User: The target is kinesin light chain from sordariomyceta, possibly just one domain of it.

Target sequence: MLTSIGNLASTFWKQGRWEEAEKLNIRVLEARKTKLGANHPDTLVSMGNLASTYRIQGRWKEAEKLEVQALEMSKMKLGTDHPDTLASMNDLAGIYWDSTRFEEAKTLMRHCVQLRGVRLGDKHLDYLSAAKTLARWES

Starting nanobody, numbered sequentially rather than by an antibody scheme: QVQLQESGGGLVQAGGSLRLSCAASGNDLSLDVMGWYRQAPGKEREFVAAIAPNGGTNYADSVKGRFTISRDNAKNTVYLQMNSLKPEDTAVYYCASIQDGYWGQGTQVTVSS

Predicted structure:
Amino acid sequence: MLTSIGNLASTFWKQGRWEEAEKLNIRVLEARKTKLGANHPDTLVSMGNLASTYRIQGRWKEAEKLEVQALEMSKMKLGTDHPDTLASMNDLAGIYWDSTRFEEAKTLMRHCVQLRGVRLGDKHLDYLSAAKTLARWES
Amino acid sequence: QVQLQESGGGLVQAGGSLRLSCAASGNDLSLDVMGWYRQAPGKEREFVAAIAPNGGTNYADSVKGRFTISRDNAKNTVYLQMNSLKPEDTAVYYCASIQDGYWGQGTQVTVSS
Repeated sequence: MLTSIGNLASTFWKQGRWEEAEKLNIRVLEARKTKLGANHPDTLVSMGNLASTYRIQGRWKEAEKLEVQALEMSKMKLGTDHPDTLASMNDLAGIYWDSTRFEEAKTLMRHCVQLRGVRLGDKHLDYLSAAKTLARWES
Repeated sequence: QVQLQESGGGLVQAGGSLRLSCAASGNDLSLDVMGWYRQAPGKEREFVAAIAPNGGTNYADSVKGRFTISRDNAKNTVYLQMNSLKPEDTAVYYCASIQDGYWGQGTQVTVSS
């Protein structure tokens, strides 16, 4: 049930229906906090999904708050080089970039690219995407 | 590399209209969600409007009903039609390719009372 609502929110997000995606993501996040706990990996994913919606709306402070929480908890629960932790790193760096915090964005993305290279390899799509982004930011 | 170039800014009287354009250029150009943002002197950059590739749009409350974002995918261009302009709309307006982190250099819009 919660996964189906999360999938609908993702569909709305891709269709540009960001207010609808936000409402669904808030419902999923609150339900997962209640059912699974604030530290559960699925709850952390829901934090990231909501942050992504806030980011596109230019609500960078709200996005940062959620993504920092998700990142710190992911480091504790899953480890600093876990793919989900690195996804949070990548997303937080993007929030910093969009809000003109360029050096913070570059520092975090460099770390993400390094760890993705070690963990996933230099042919993995997630590594290549982060490396391309970093190269663009540093050019 | 992708470059975004805004145009159409200028000085306008309150109640007037302007149309901003954002032309994208570069090799292997791919535009996803595009947006307009603005930054007034002494203020943080803020969201104005965004448009998805399928045409879905979202607007900041302060501009809803007055501004219209549109895109011409064949020309790789995004537009912002700004009507009923107010002095508080005065800002540098930036075009962005949001998921890829490309930003334009900005175009100044000044609305006099």

Model: All structures and binding outcomes here are computed predictions, and none comes from an assay.

User: The first round is Y102→L in the binder's CDR3, where the tyrosine rests against target R136. Is binding tighter or looser afterward?

Model: Tighter, by prediction, so this becomes the running best. L102 only grazes target R136, but binder I98 now meets target R55, and the backbone of binder G101 hydrogen-bonds to target W137. The smaller side chain may let the loop settle closer.

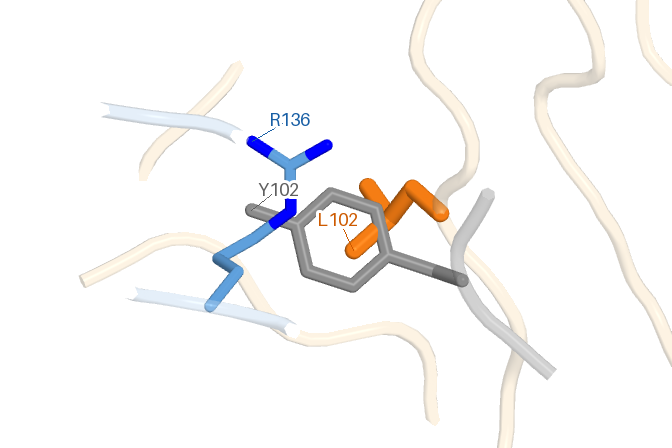
Y102→L beside target R136, with the old side chain gray, the new one orange and the target blue. Throughout, dashed lines are the polar contacts of just the one model drawn; the text follows the consensus of the predictions, so the two can differ.

User: Next door, binder G101 has that backbone bond to target W137. Does G101→S raise, lower or preserve binding?

Model: It raises predicted binding greatly and is carried forward. S101 keeps the bond, lies against target W137, and adds hydrogen bonds to target R55 and, through its backbone, target R136. A small hydroxyl side chain probably supplies a polar partner without crowding the site.

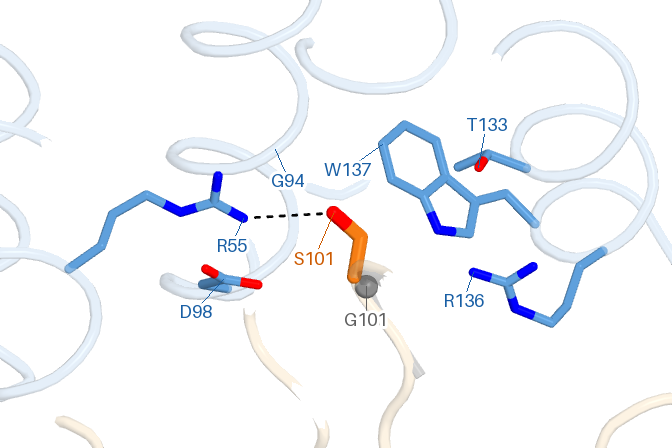
G101→S among target R55, R136 and W137.

User: Binder L31 in CDR1 has no lasting target contact, while A52 in CDR2 touches target Q15. Would L31→S + A52→T be preferred over the running best?

Model: Yes, it is predicted to bind better, and both edits stay. S31 still makes no steady contact. T52 hydrogen-bonds to the backbone of target K14 and nestles against K14 and W18. Binder F47 also reaches target W18, and binder N58 bonds to the backbone of target G16, though binder R45 loses a backbone bond to target W60 and binder Q99 leaves target W13. The contacts point toward threonine, but neither edit is tested alone.

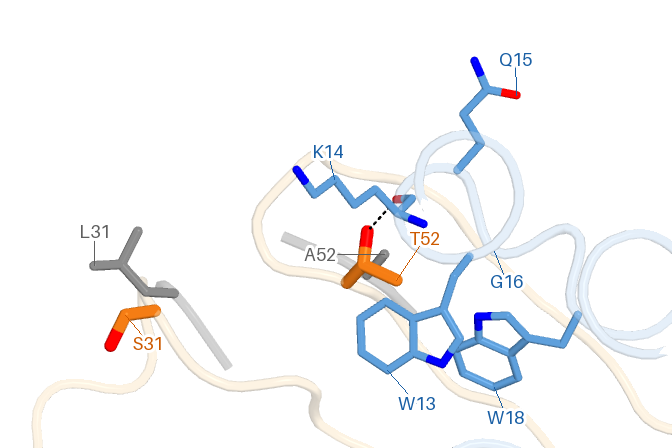
L31→S + A52→T, with target K14, Q15, G16 and W18.

User: Binder G56 in CDR2 just brushes target K14, Q15 and G16. Does G56→L undermine what the running best does well?

Model: No, it keeps pace in the predictions, but is not adopted. L56 leans on target Q15 and binder E44 forms a salt bridge with target K61, while binder T52 loses its bond to target K14. Gains and losses may cancel.

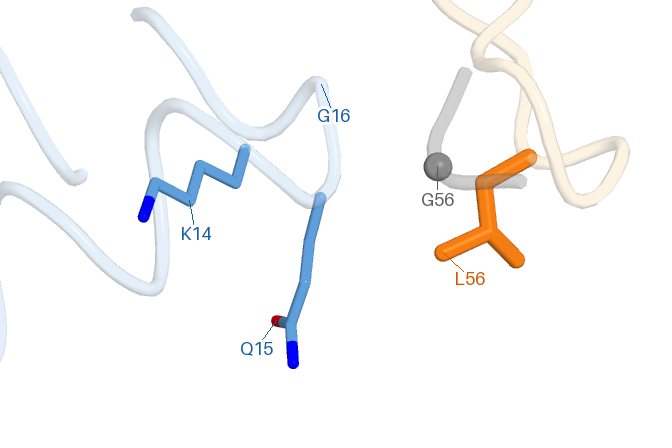
G56→L near target K14, Q15 and G16.

User: Binder N54 in CDR2 hardly reaches target K14, and binder L102 now sits against target R136. Tighter or looser after N54→I + L102→R?

Model: Neither, really, as modelled, so the running best stands. I54 contacts target K14 and Q15. R102 stays against target R136 but brings positive charges together, and binder R45 loses its bond to the backbone of target D98. Added packing could offset repulsion, though this round cannot separate the edits.

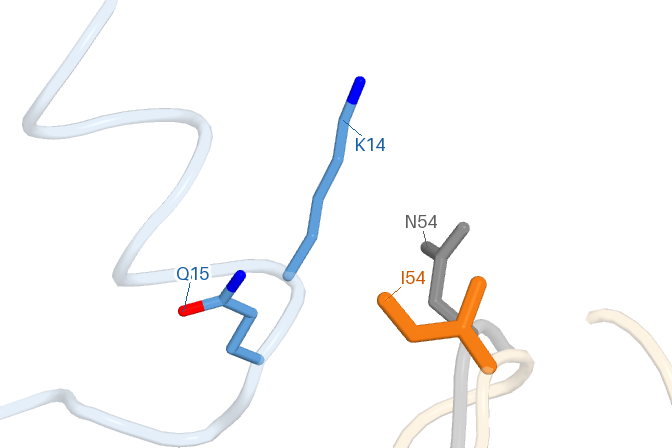
N54→I beside target K14 and Q15.

User: Binder S101 hydrogen-bonds to target R55, R136 and W137. Does S101→R raise, lower or preserve binding?

Model: It lowers computed binding, so serine stays. R101 finds a salt bridge with target D91 and a bond to the backbone of target N90, but gives up serine's hydrogen bonds and sits near the positive target R55. Binder I98 also stops packing against R55. The new contacts apparently cannot repay the repulsion and lost bonds.

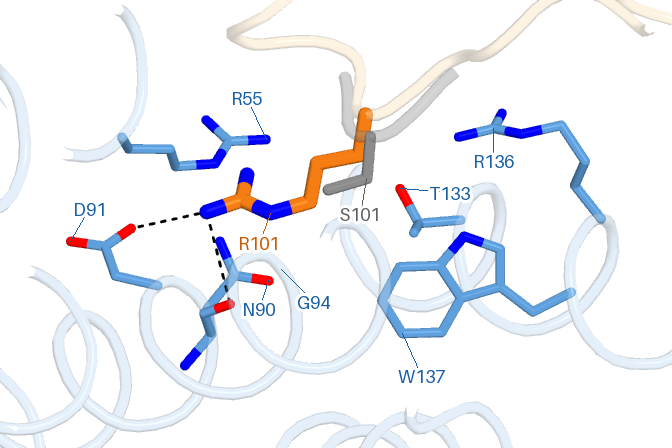
S101→R among target R55, N90, D91 and W137.

User: Binder T57 in CDR2 skims target Q15 and G16. Would T57→A be preferred over the running best?

Model: No, neither is predicted to bind better, and threonine remains. A57 grazes target Q15, and binder I98 picks up contact with target W60. The threonine side chain seems to contribute little.

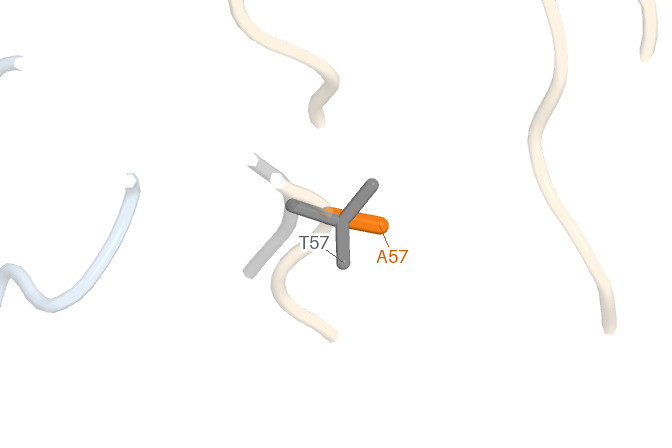
T57→A, with no target residue close enough to draw.

User: Does N54→D, at the binder position that faintly touches target K14, undermine the running best?

Model: No, predicted binding holds level, and the edit is set aside. Aspartate could in principle pair with lysine, but D54 remains at the fringe of target K14 and forms no salt bridge.

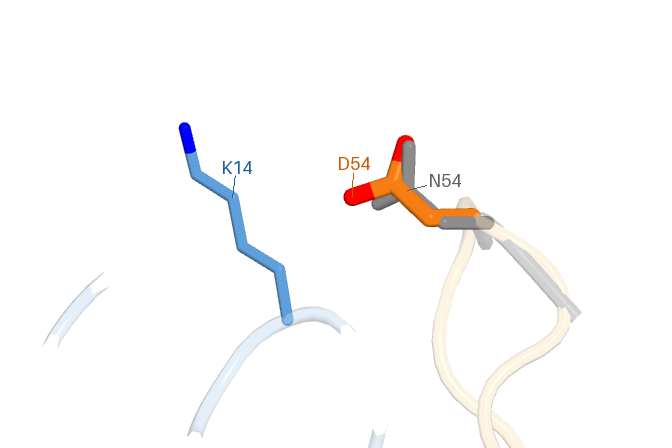
N54→D near target K14.

User: Binder D100 in CDR3 hydrogen-bonds through its backbone to target R136. Tighter or looser after D100→N?

Model: Neither, in the predictions, so aspartate stays. N100 makes the same backbone bond, which suggests that the negative charge is dispensable.

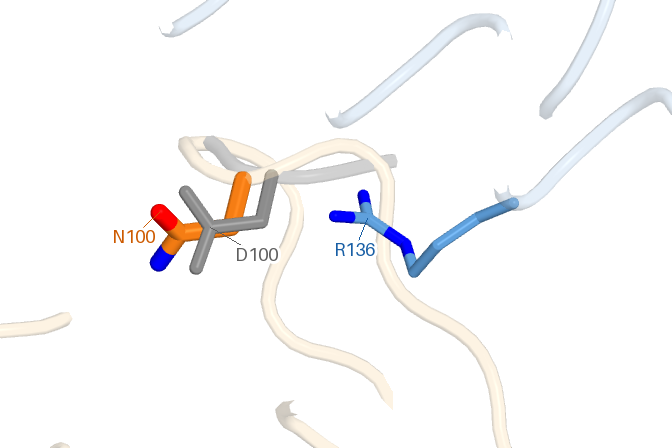
D100→N beside target R136.

User: Back at binder T57, lightly touching target Q15 and G16, does T57→R raise, lower or preserve binding?

Model: It preserves modelled binding, leaving the running best unchanged. Despite its length and charge, R57 only brushes the same two residues, so it probably faces mostly solvent.

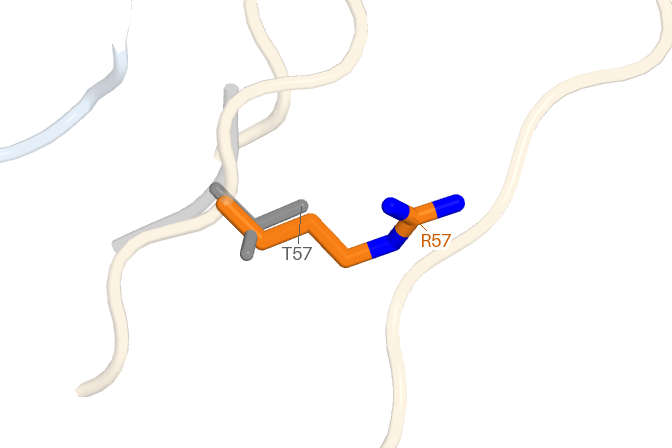
T57→R, with no target residue near enough to show.

User: Binder T52 bonds to the backbone of target K14 and fits against K14 and W18. Would T52→N be preferred?

Model: No, the running best is predicted to bind better. N52 hydrogen-bonds to the backbones of target W13 and K14 but loses threonine's packing. Binder V33 also parts from target W18, and binder N58 loses a hydrogen bond to target E19. An extra polar bond seems a poor exchange for the nonpolar fit around W18.

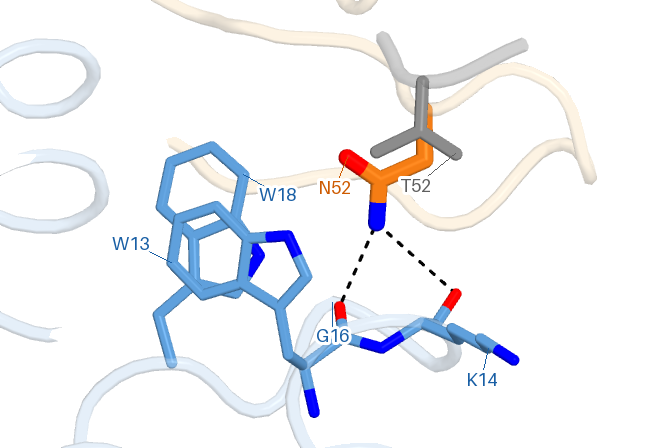
T52→N among target W13, K14 and W18.

User: Binder V33 in CDR1 contacts target W13, W18 and I56. Binder I98 in CDR3 lies against target R55 and I56, with a backbone bond to R55. Does V33→I + I98→V undermine that?

Model: No, the pair keeps pace in computed binding, though it is not retained. I33 holds the same partners, while V98 keeps only target I56. Elsewhere, binder E44 pairs with target K61 and binder T52 loses its bond to target K14. The hydrophobic patch appears to tolerate these similar side chains, at least in combination.

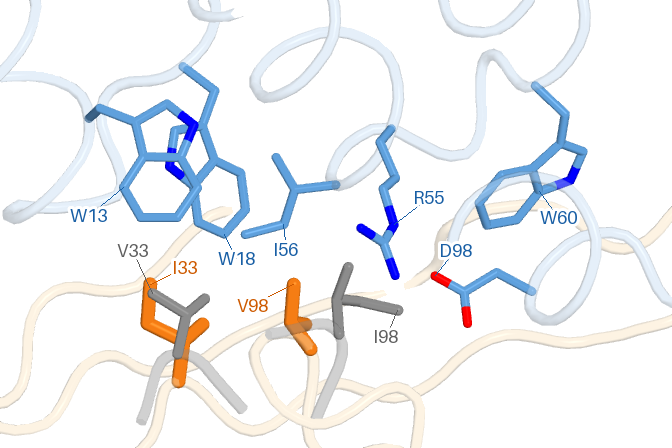
V33→I + I98→V with target W13, W18, R55 and I56.

User: Tighter or looser after T52→E, replacing the binder threonine that rests on target K14 and W18?

Model: Much looser, by prediction, so threonine stays. E52 touches target W13 and K14 and hydrogen-bonds to target W18, but loses the K14 backbone bond and the packing against W18. As with asparagine, binder V33 leaves target W18 and binder N58 releases target E19. A longer, charged side chain is probably hard to accommodate beside these aromatic rings.

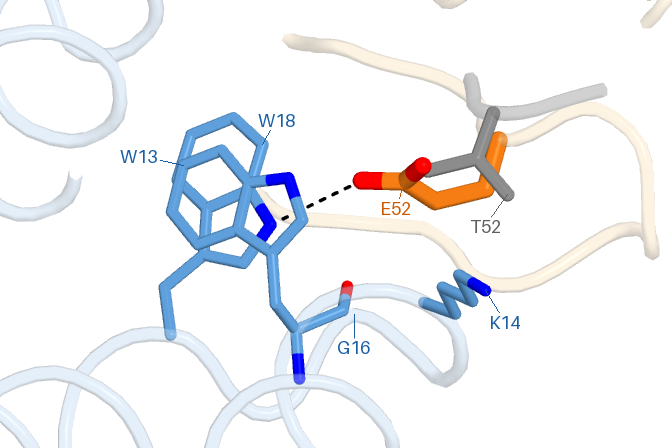
T52→E among target W13, K14 and W18.

User: Binder D100 holds target R136 by a backbone bond. Does D100→S raise, lower or preserve binding?

Model: It is expected to preserve it, and is not carried forward. S100 keeps the bond, as asparagine does, again suggesting that the main chain does the work here.

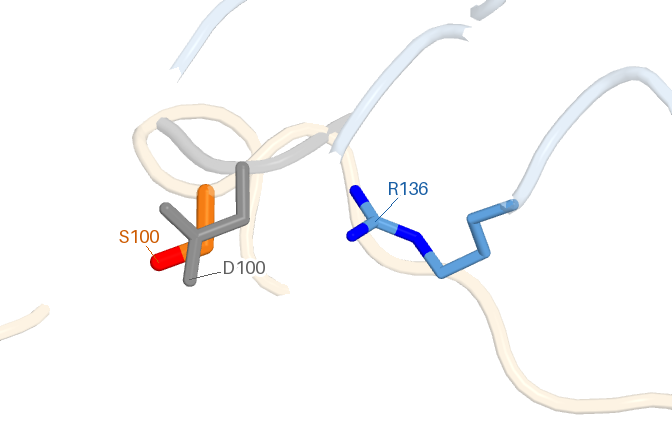
D100→S beside target R136.

User: Would G56→Y be preferred, given the binder glycine's glancing contact with target K14, Q15 and G16?

Model: No, predicted binding is about equal, so glycine remains. Like leucine, Y56 settles against target Q15 while binder T52 loses its bond to target K14. There seems to be room for bulk here, but no net reward.

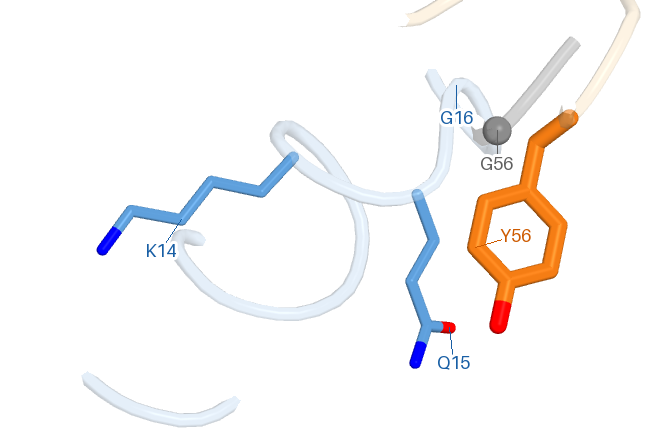
G56→Y near target K14, Q15 and G16.

User: Binder N58 in CDR2 rests on target W18 and hydrogen-bonds to target E19 and the G16 backbone. Does N58→G undermine the running best?

Model: No, it keeps up in the predictions, without replacing it. G58 loses both bonds and scarcely touches target G16 and W18. Other contacts shift: binder F47 takes over from V33 against target I56, and binder S101 gains a backbone bond to target W97, while binder R45 and I98 lose hydrogen bonds. The contacts do not readily explain why so much loss costs so little.

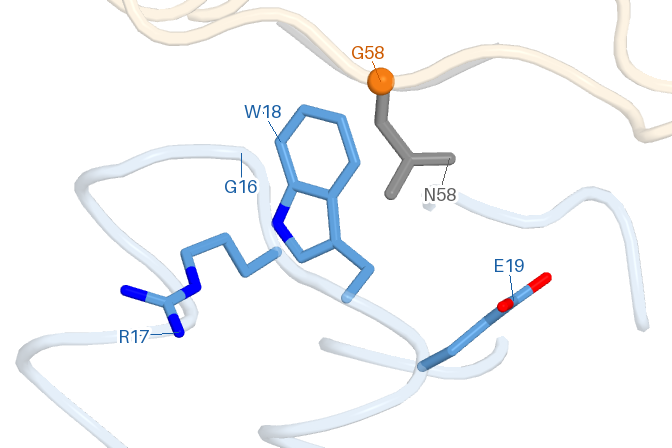
N58→G beside target G16, W18 and E19.

User: Binder A50 in CDR2 sits against target W18. Tighter or looser after A50→T?

Model: Neither, really, as computed, and alanine stays. T50 keeps the contact and adds a hydrogen bond to target W18, while binder E44 and R45 gain links to target K61 and W60, respectively. The cost of taking a hydroxyl out of water may offset the gains.

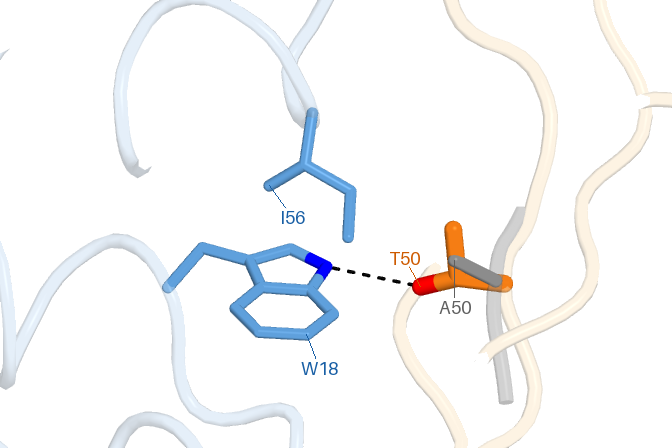
A50→T beside target W18 and I56.

User: At that same binder alanine against target W18, does A50→Y raise, lower or preserve binding?

Model: It lowers predicted binding sharply and is dropped. Y50 hydrogen-bonds to target W18 and presses on W18 and I56. However, binder V33 loses target I56, binder F47 loses target W18, and binder T52 loses its bond to target K14. Since threonine is tolerated, the likely problem is size, with the ring displacing its neighbours.

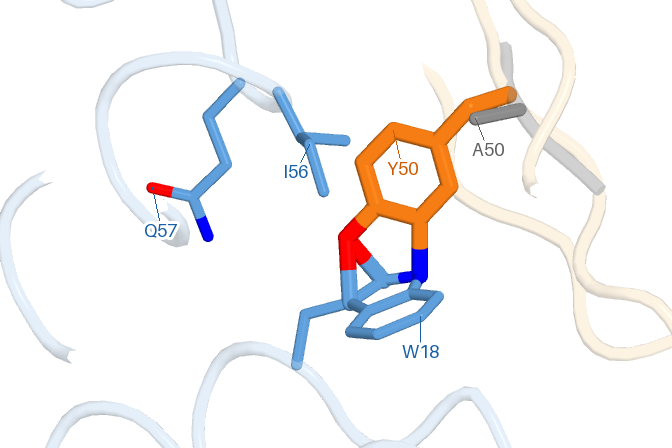
A50→Y among target W18, I56 and Q57.

User: Which design is best overall, and what does this target want from a binder?

Model: The best carries L31→S + A52→T + G101→S + Y102→L. It is predicted to bind far better than the start, with a confidently modelled interface.

Final sequence: QVQLQESGGGLVQAGGSLRLSCAASGNDLSSDVMGWYRQAPGKEREFVAAITPNGGTNYADSVKGRFTISRDNAKNTVYLQMNSLKPEDTAVYYCASIQDSLWGQGTQVTVSS

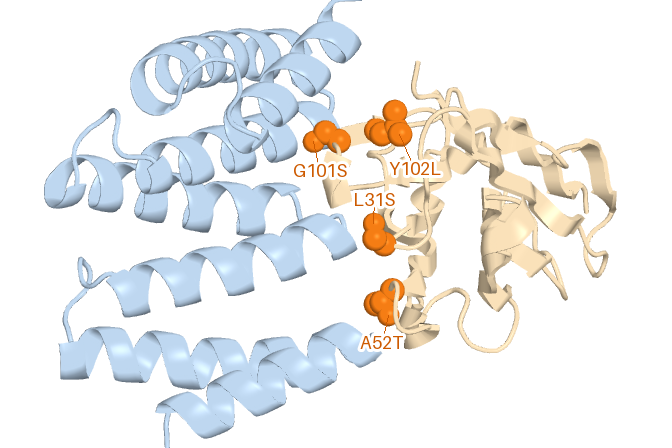
The whole final complex, with the target pale blue, the binder pale orange and the side chains that differ from the start as orange spheres.

The predictions favor compact side chains around target W18, which binder V33, F47, A50, T52 and N58 surround. Binder position 50 suits alanine or threonine. Position 52 does best with threonine, which offers both nonpolar packing and a hydrogen bond to the target backbone.

Around target R55, R136 and W137, they favor a small polar serine at binder position 101 and leucine over tyrosine at 102, with an aliphatic residue at 98 against target I56. Binder framework residues Y37, R45 and W103 complete the interface at target I56, W60 and D98, though no edit tests them.

Binder positions 54, 56, 57, 58 and 100 accept the replacements tried without predicted gain. The things to avoid are a bulky ring at 50, asparagine or especially glutamate at 52, and arginine at 101. Each makes new contacts, but disrupts existing ones that appear to matter more.